Shaping a nanobody loop against a ParE-like toxin

An arginine sits in a loop of this bacterial ParE-like toxin domain, directly beside another arginine and a short way from a patch of leucines and a phenylalanine. A nanobody binding here must suit both charged and oily surfaces.

Target: MNSQALPQFWRLYRALPKEIRLRVAKSYRIWRDEPHSPGLRFKRVGNRRPVYSVRVTDDYRVLGLLETDTIHWFWVGPHDEYERILRSL

Starting nanobody: EVQLLESGGGLVQPGGSLRLSCAASGRTSSIYYMGWFRQAPGKGREFVATIYWSSGTTYYGDSVKGRFTISRDNSKNTAYLQMNSLRAEDTAVYYCAAETLNLDLAGLPSAYAYWGQGTQVTVSS

In silico complex, binder last:
Amino acid sequence: MNSQALPQFWRLYRALPKEIRLRVAKSYRIWRDEPHSPGLRFKRVGNRRPVYSVRVTDDYRVLGLLETDTIHWFWVGPHDEYERILRSL
Amino acid sequence: EVQLLESGGGLVQPGGSLRLSCAASGRTSSIYYMGWFRQAPGKGREFVATIYWSSGTTYYGDSVKGRFTISRDNSKNTAYLQMNSLRAEDTAVYYCAAETLNLDLAGLPSAYAYWGQGTQVTVSS
């Protein structure tokens, strides 16, 4: 499974606290090698759209859109904003 | 729910022009962007163009840049695709699509929640 990060993801990523940015990078390295590693909780969360989530910490999530065989990472942020987005998916 | 209805497809000669319309109805105030995709027989859906509803910003697929122009009329909840300098390889079913989330994923078919039924465009001598 391939991936790429979109410009909007990088804007959000750069706005994160430094500690969280490091954990996002660690989560990506784990996902790249073992996307179904249990700690990631990589799963589909979108009904109308094939959106997937990854757990970075209890308080931070990443979202990606599956297109063909590639995940397009488009969002990273706090869990309360994640919950708001999920209600629209 | 948003419903989309395409019109304006048909048969046209190479080098000709055609204008497609996509009328949106239902919860149209929730639309962030509308776009066009096309599908030739045996192929996946290819991105053609998109327009952001509020700002009017446009994006185009590489194969149609300079030949196609997307526009909109917000008062009619309608997007238009002006297709000029048509070629045989533009032959496809053209689908209108709409997205109600600001995901900035306008080039990816999987990002769009609502789709029209399609209109056939055939470019042939």
């Amino acid at each position: 499974m391939n991936s790429q990060a979109l410009p909007q993801f990088w804007r959000l990523y750069r706005a994160l606290p430094k500690e969280i940015r490091l954990r996002v990078a660690k989560s990506y390295r784990i996902w790249r090698d073992e996307p179904h590693s249990p700690g990631l909780r990589f799963k589909r969360v979108g009904n109308r759209r094939p959106v997937y989530s990854v757990r970075v910490t209890d308080d931070y999530r990443v979202l990606g859109l599956l297109e063909t065989d590639t995940i397009h990472w488009f969002w990273v942020g706090p869990h309360d904003e994640y919950e708001r987005i999920l209600r629209s998916l | 729910e948003v419903q989309l209805l395409e019109s304006g497809g048909g048969l046209v000669q190479p080098g000709g022009s055609l204008r497609l319309s996509c009328a949106a109805s239902g919860r149209t105030s929730s639309i962030y962007y509308m776009g066009w995709f096309r599908q030739a027989p045996g192929k996946g859906r290819e991105f053609v163009a998109t327009i952001y509803w509020s700002s009017g910003t446009t994006y185009y697929g590489d194969s149609v840049k300079g030949r196609f122009t997307i526009s909109r009329d917000n008062s009619k909840n309608t997007a238009y695709l002006q297709m000029n300098s048509l070629r045989a390889e533009d032959t496809a079913v053209y689908y209108c699509a709409a997205e109600t989330l600001n995901l900035d994923l306008a080039g990816l078919p999987s990002a769009y929640a609502y789709w029209g039924q399609g209109t056939q465009v055939t470019v042939s001598s």

The structures are computed, and every verdict rests on a prediction of the interface rather than a measured affinity. Residues are numbered sequentially along each chain, not by an antibody scheme.

The starting design, our first lead, makes nearly all its contacts through CDR3, the loop in which every replacement below falls. It meets the target's loop residues R48, R49 and P50, a strand surface including L6, L65, E67 and F74, and helical Q8.

1. L103E replaces a leucine that rests against the target's F74 and hydrogen-bonds through its backbone to Q8. The variant behaves as a greatly improved binder in the model and becomes the current lead. E103 has no lasting target contact, but the binder's L101 now reaches F74 and its N102 bonds to Q8. A glutamate that prefers water may help the loop settle differently.

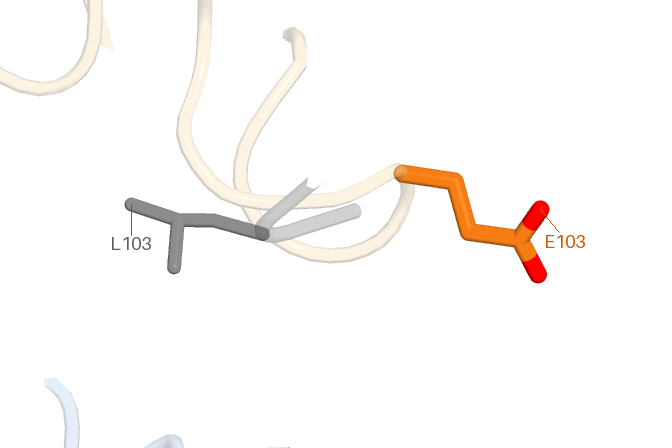
L103E, with the old binder laid onto the new pose and no target residue near enough to draw; close-ups show old side chains in gray, new ones in orange and target residues in blue. The close-ups each come from a single predicted structure, whose polar contacts are dashed; the text follows the consensus of the predictions, so the two can differ.

2. A113E puts an acid in place of an alanine touching the target's R48. This binder is predicted to engage the target far less tightly than the current lead. No reliable pose emerges, so a neighboring arginine is evidently not enough to make glutamate welcome.

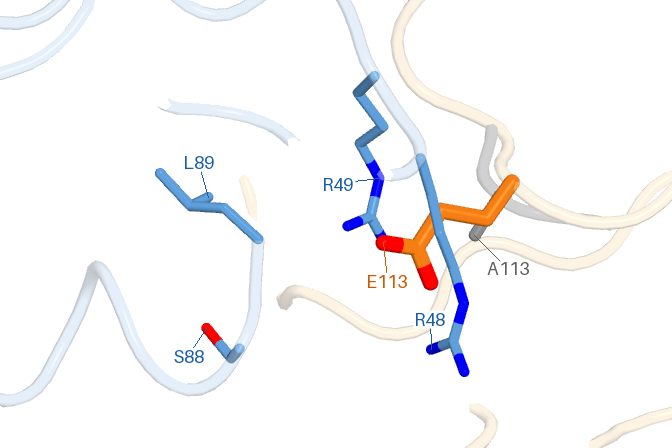
A113E laid onto the earlier pose, with target R48, R49, S88 and L89.

3. L101Q changes a leucine nestled against the target's R49, F74 and L89. By the model's reckoning, this is a much weaker binder. Its placement is uncertain, and a polar amide probably serves these largely oily contacts poorly.

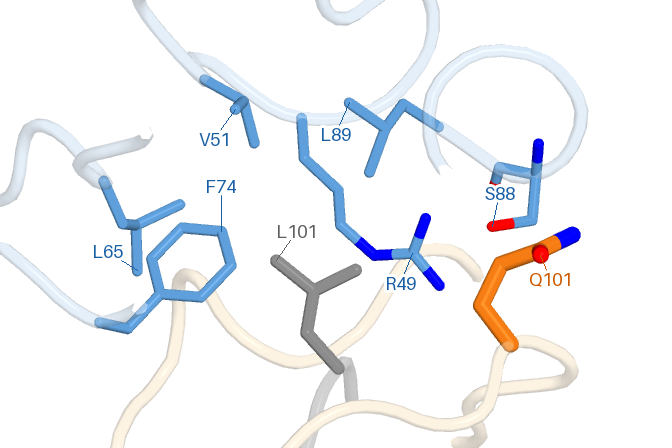
L101Q laid onto the earlier pose, with target R49, F74 and L89 among the neighbors.

4. L101F tries an aromatic ring against the same three target residues. The replacement is expected to make binding far worse, and the model cannot settle on a pose. Since glutamine also fares badly, the spot seems to need leucine's shape as well as its hydrophobicity.

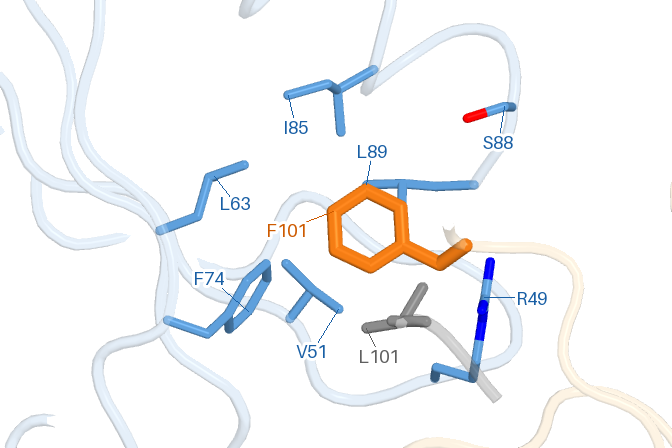
L101F among target residues including R49, F74 and L89.

5. S110W replaces a serine that touches the target's P50 and hydrogen-bonds to E67 and the backbone of L66. Predicted recognition is much poorer, with no dependable pose. Tryptophan lacks the hydroxyl and is probably too bulky for such close quarters.

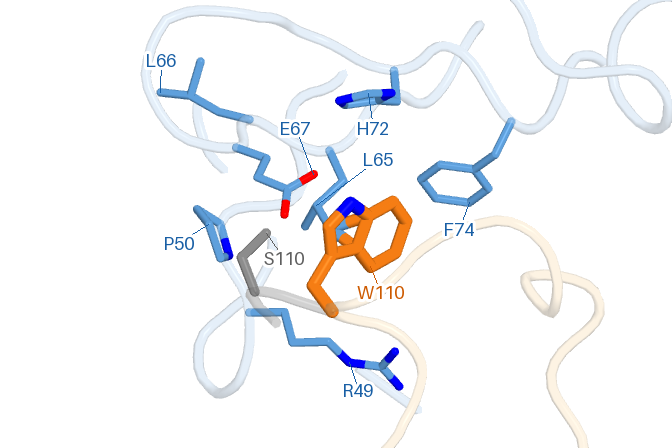
S110W with target residues including P50, L66 and E67.

6. Y112F removes the hydroxyl from a tyrosine that only grazes the target's R49. In the computational screen, this weakens binding sharply and leaves the pose uncertain. So faint a contact does not explain the loss, though the tyrosine might support the loop itself.

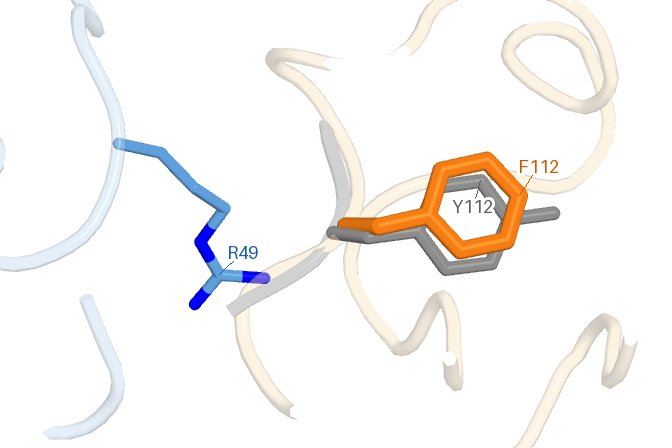
Y112F beside target R49.

7. N102E exchanges an asparagine hydrogen-bonded to the target's Q8 for a longer, charged residue. In the model, the variant behaves as a severely compromised binder without a trustworthy pose. Asparagine's short, neutral amide may suit Q8 better.

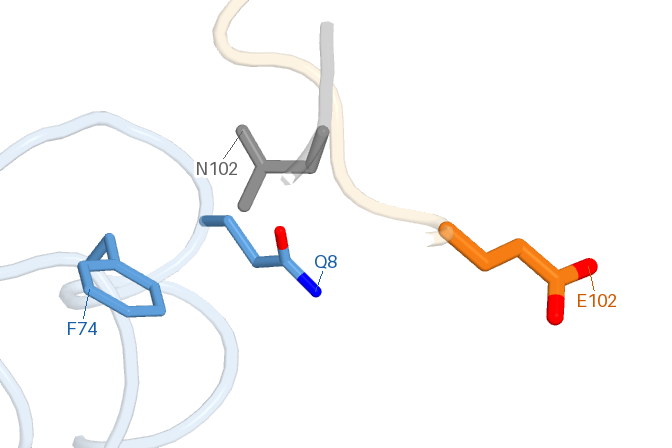
N102E laid onto the earlier pose, with target Q8 and F74.

8. L108P replaces a leucine lying against the target's L65, E67 and H72. The proline variant is predicted to engage far less tightly, and it cannot be placed with confidence. Proline offers less reach and constrains the backbone, either of which could disrupt the fit.

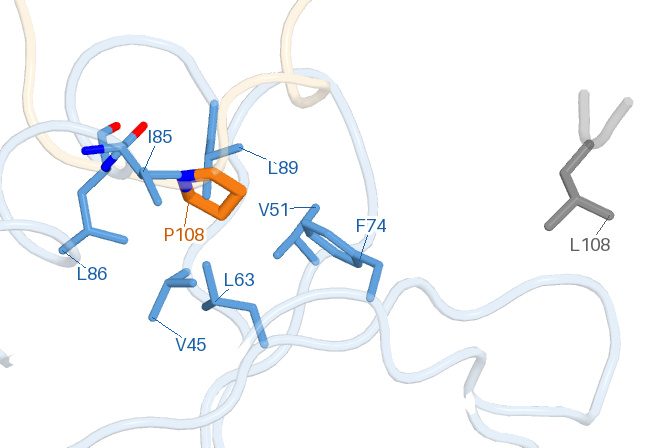
L108P laid onto the earlier pose, with target residues including V51, L63 and F74.

9. E99D shortens a glutamate that holds the target's R49 through a salt bridge and a backbone hydrogen bond. By the model's reckoning, this is a stronger binder, and it becomes the current lead. D99 keeps the backbone bond, but the salt bridge goes, as does a bond from the binder's Y114 to R48. The contacts do not explain the gain; perhaps the shorter acid suits the loop's shape.

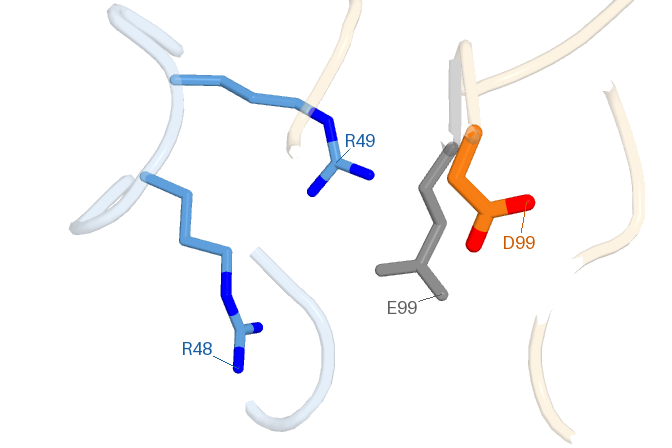
E99D with target R48 and R49.

10. Y112Q swaps the tyrosine that skims the target's R49 for glutamine. This is expected to make binding far worse, and no convincing pose appears. Neither a ring alone nor a polar group alone stands in for tyrosine, hinting at a structural role that needs both.

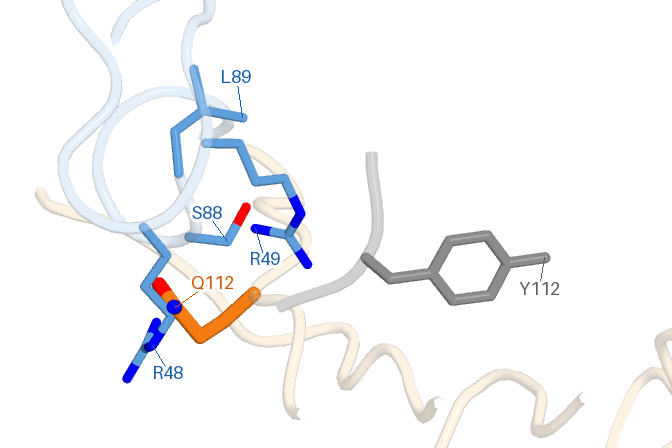
Y112Q laid onto the earlier pose, with target R48, R49, S88 and L89.

11. N102W puts a large ring in place of the asparagine bonded to the target's Q8. Predicted recognition is poorer. W102 lies against the target's Q8, F74 and I85, and the binder's D104 and L105 also gain contacts, but the hydrogen bond is gone. That specific bond may be worth more than the added surface.

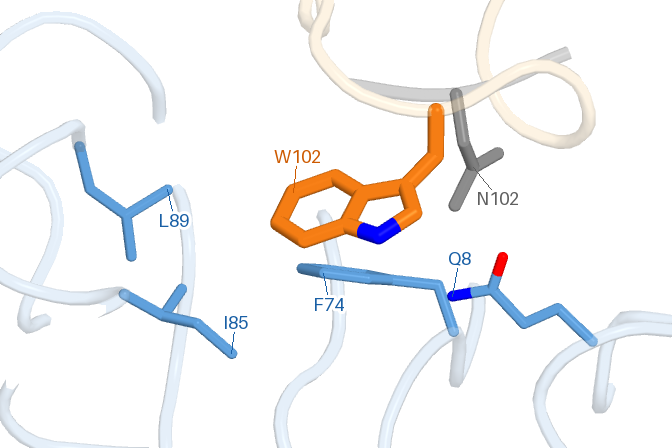
N102W with target Q8, F74, I85 and L89.

12. D99G strips the side chain from the aspartate whose backbone bonds to the target's R49. In the computational screen, binding weakens greatly. G99 loses steady contact, and although the binder's T100 picks up a bond to R49, its L101 leaves F74 and L89. Glycine's flexibility may unseat that leucine.

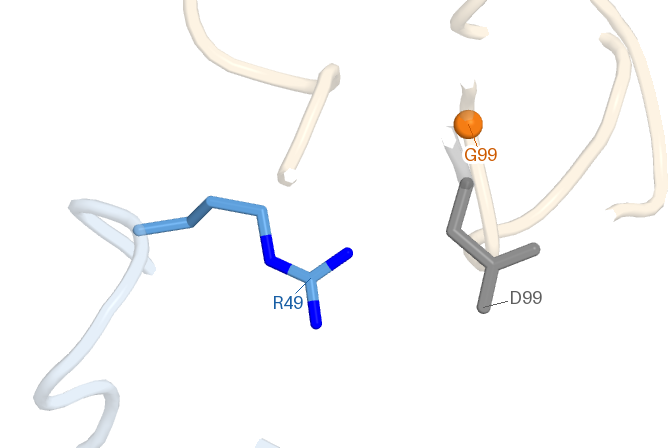
D99G beside target R49.

13. S110G removes the side chain of the serine that meets the target's P50, L66 and E67. The variant behaves as a compromised binder in the model, though the drop is smaller than with tryptophan. Only the backbone bond to E67 survives, suggesting that serine's small hydroxyl side chain earns its place.

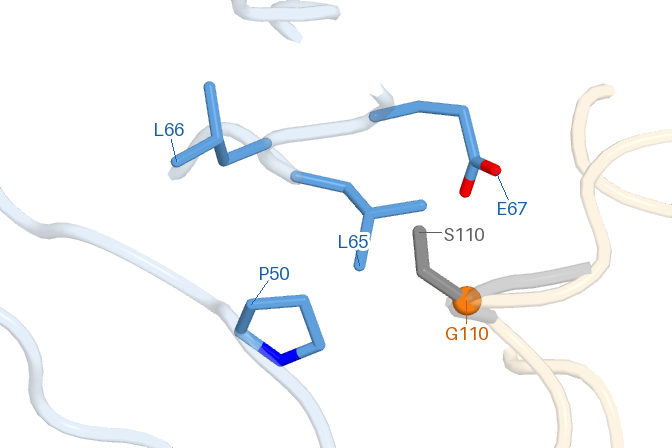
S110G with target P50, L65, L66 and E67.

14. A113I enlarges the alanine touching the target's R48. This binder is predicted to engage more tightly and becomes the current lead. I113 contacts both R48 and R49, while the binder's L105 gains a contact with L65. Arginine has a hydrocarbon stem beneath its charged tip, which could explain why isoleucine suits this spot and glutamate does not.

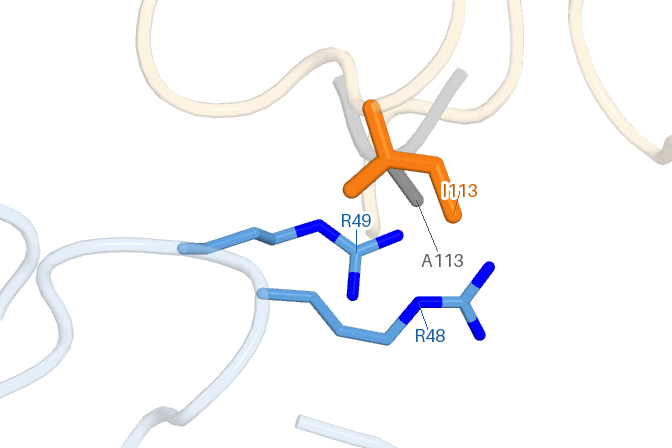
A113I with target R48 and R49.

15. L105I moves the branch point of a leucine touching the target's L6, L65 and F74. By the model's reckoning, the variant is a much weaker binder. I105 no longer reaches L6, and the binder's D104 loses its hold on L6, P7 and the backbone of Q8, though it bonds to Q8 another way. Branching nearer the backbone probably shifts this stretch of loop.

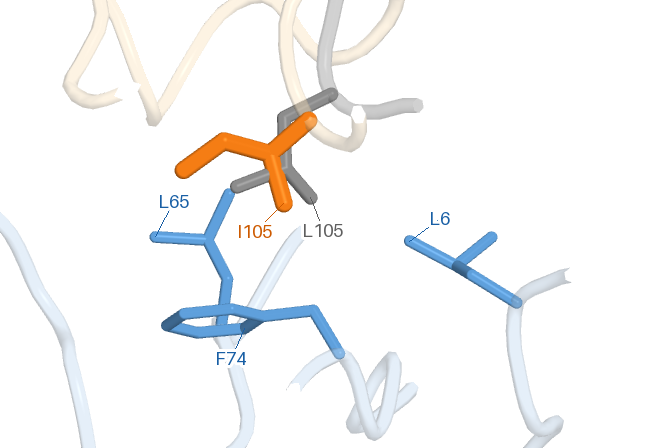
L105I with target L6, L65 and F74.

16. I113E puts glutamate in place of the isoleucine spanning the target's R48 and R49. The replacement is expected to make binding far worse and yields no reliable pose. This echoes A113E and supports a preference for nonpolar contact here.

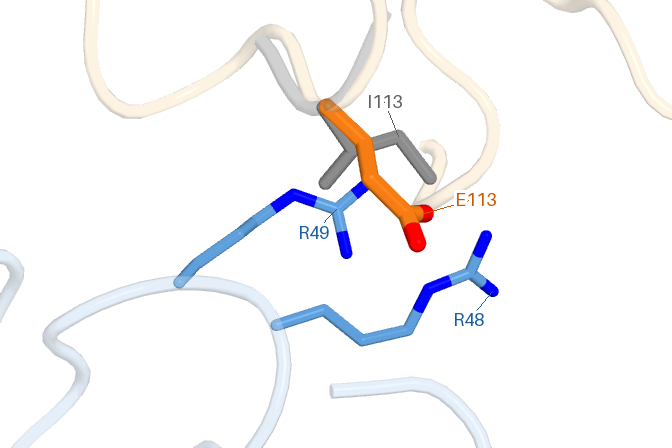
I113E laid onto the earlier pose, with target R48 and R49.

17. Y114F removes the hydroxyl from a tyrosine that, in the current lead, again hydrogen-bonds to the target's R48. Predicted recognition is essentially intact, and the lead stays unchanged. F114 leans against R48, and the binder's framework residue E1 forms a salt bridge with that arginine. These contacts may offset the lost bond.

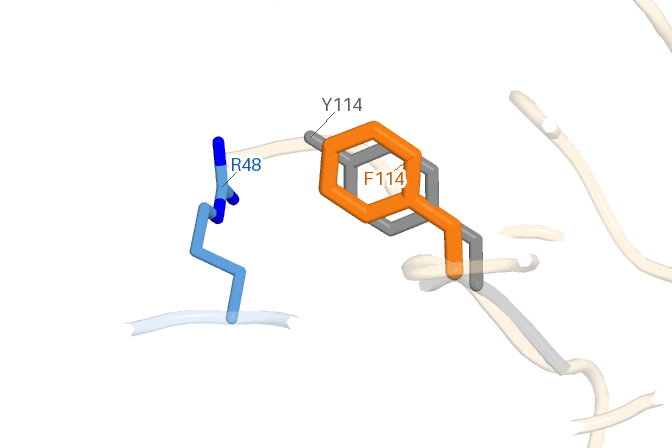
Y114F beside target R48.

The best design carries L103E, E99D and A113I. It has a confidently modelled interface and is predicted to bind far better than the starting nanobody.

Final nanobody: EVQLLESGGGLVQPGGSLRLSCAASGRTSSIYYMGWFRQAPGKGREFVATIYWSSGTTYYGDSVKGRFTISRDNSKNTAYLQMNSLRAEDTAVYYCAADTLNEDLAGLPSAYIYWGQGTQVTVSS

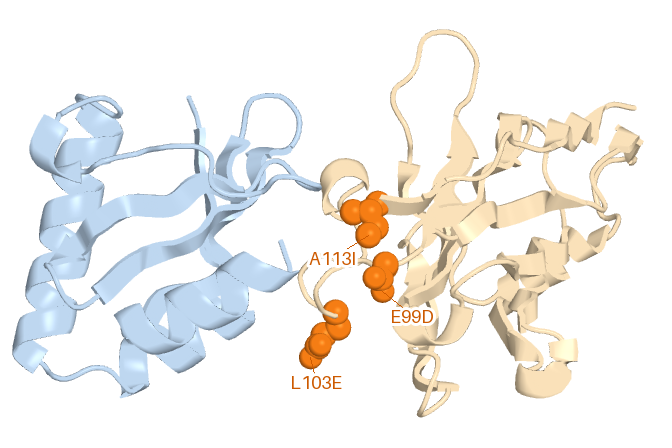
The final complex, with the target in pale blue, the binder in pale orange and side chains that differ from the start as orange spheres.

The predictions favor a binder that covers the target's oily patch with well-fitted leucines: L101 against F74 and L89, L105 against L6, L65 and F74, and L108 against L65 and H72. Around them, they favor small polar residues, with S110 bonding to the target's L66 and E67, N102 by Q8, and D104 reaching the backbone of Q8. At the target's arginine pair, the preference is for nonpolar I113, backbone bonds from D99 and A111, and either tyrosine or phenylalanine at 114. Glutamate outdoes leucine at 103, and tyrosine is preferred at 112, though neither makes much contact.

The computed results argue against glutamate at binder positions 102 and 113, glycine at 99 or 110, bulky rings at 101, 102 or 110, and proline at 108. Even a swap between similar hydrophobic residues can be costly, because this surface appears to select for shape as much as for chemistry.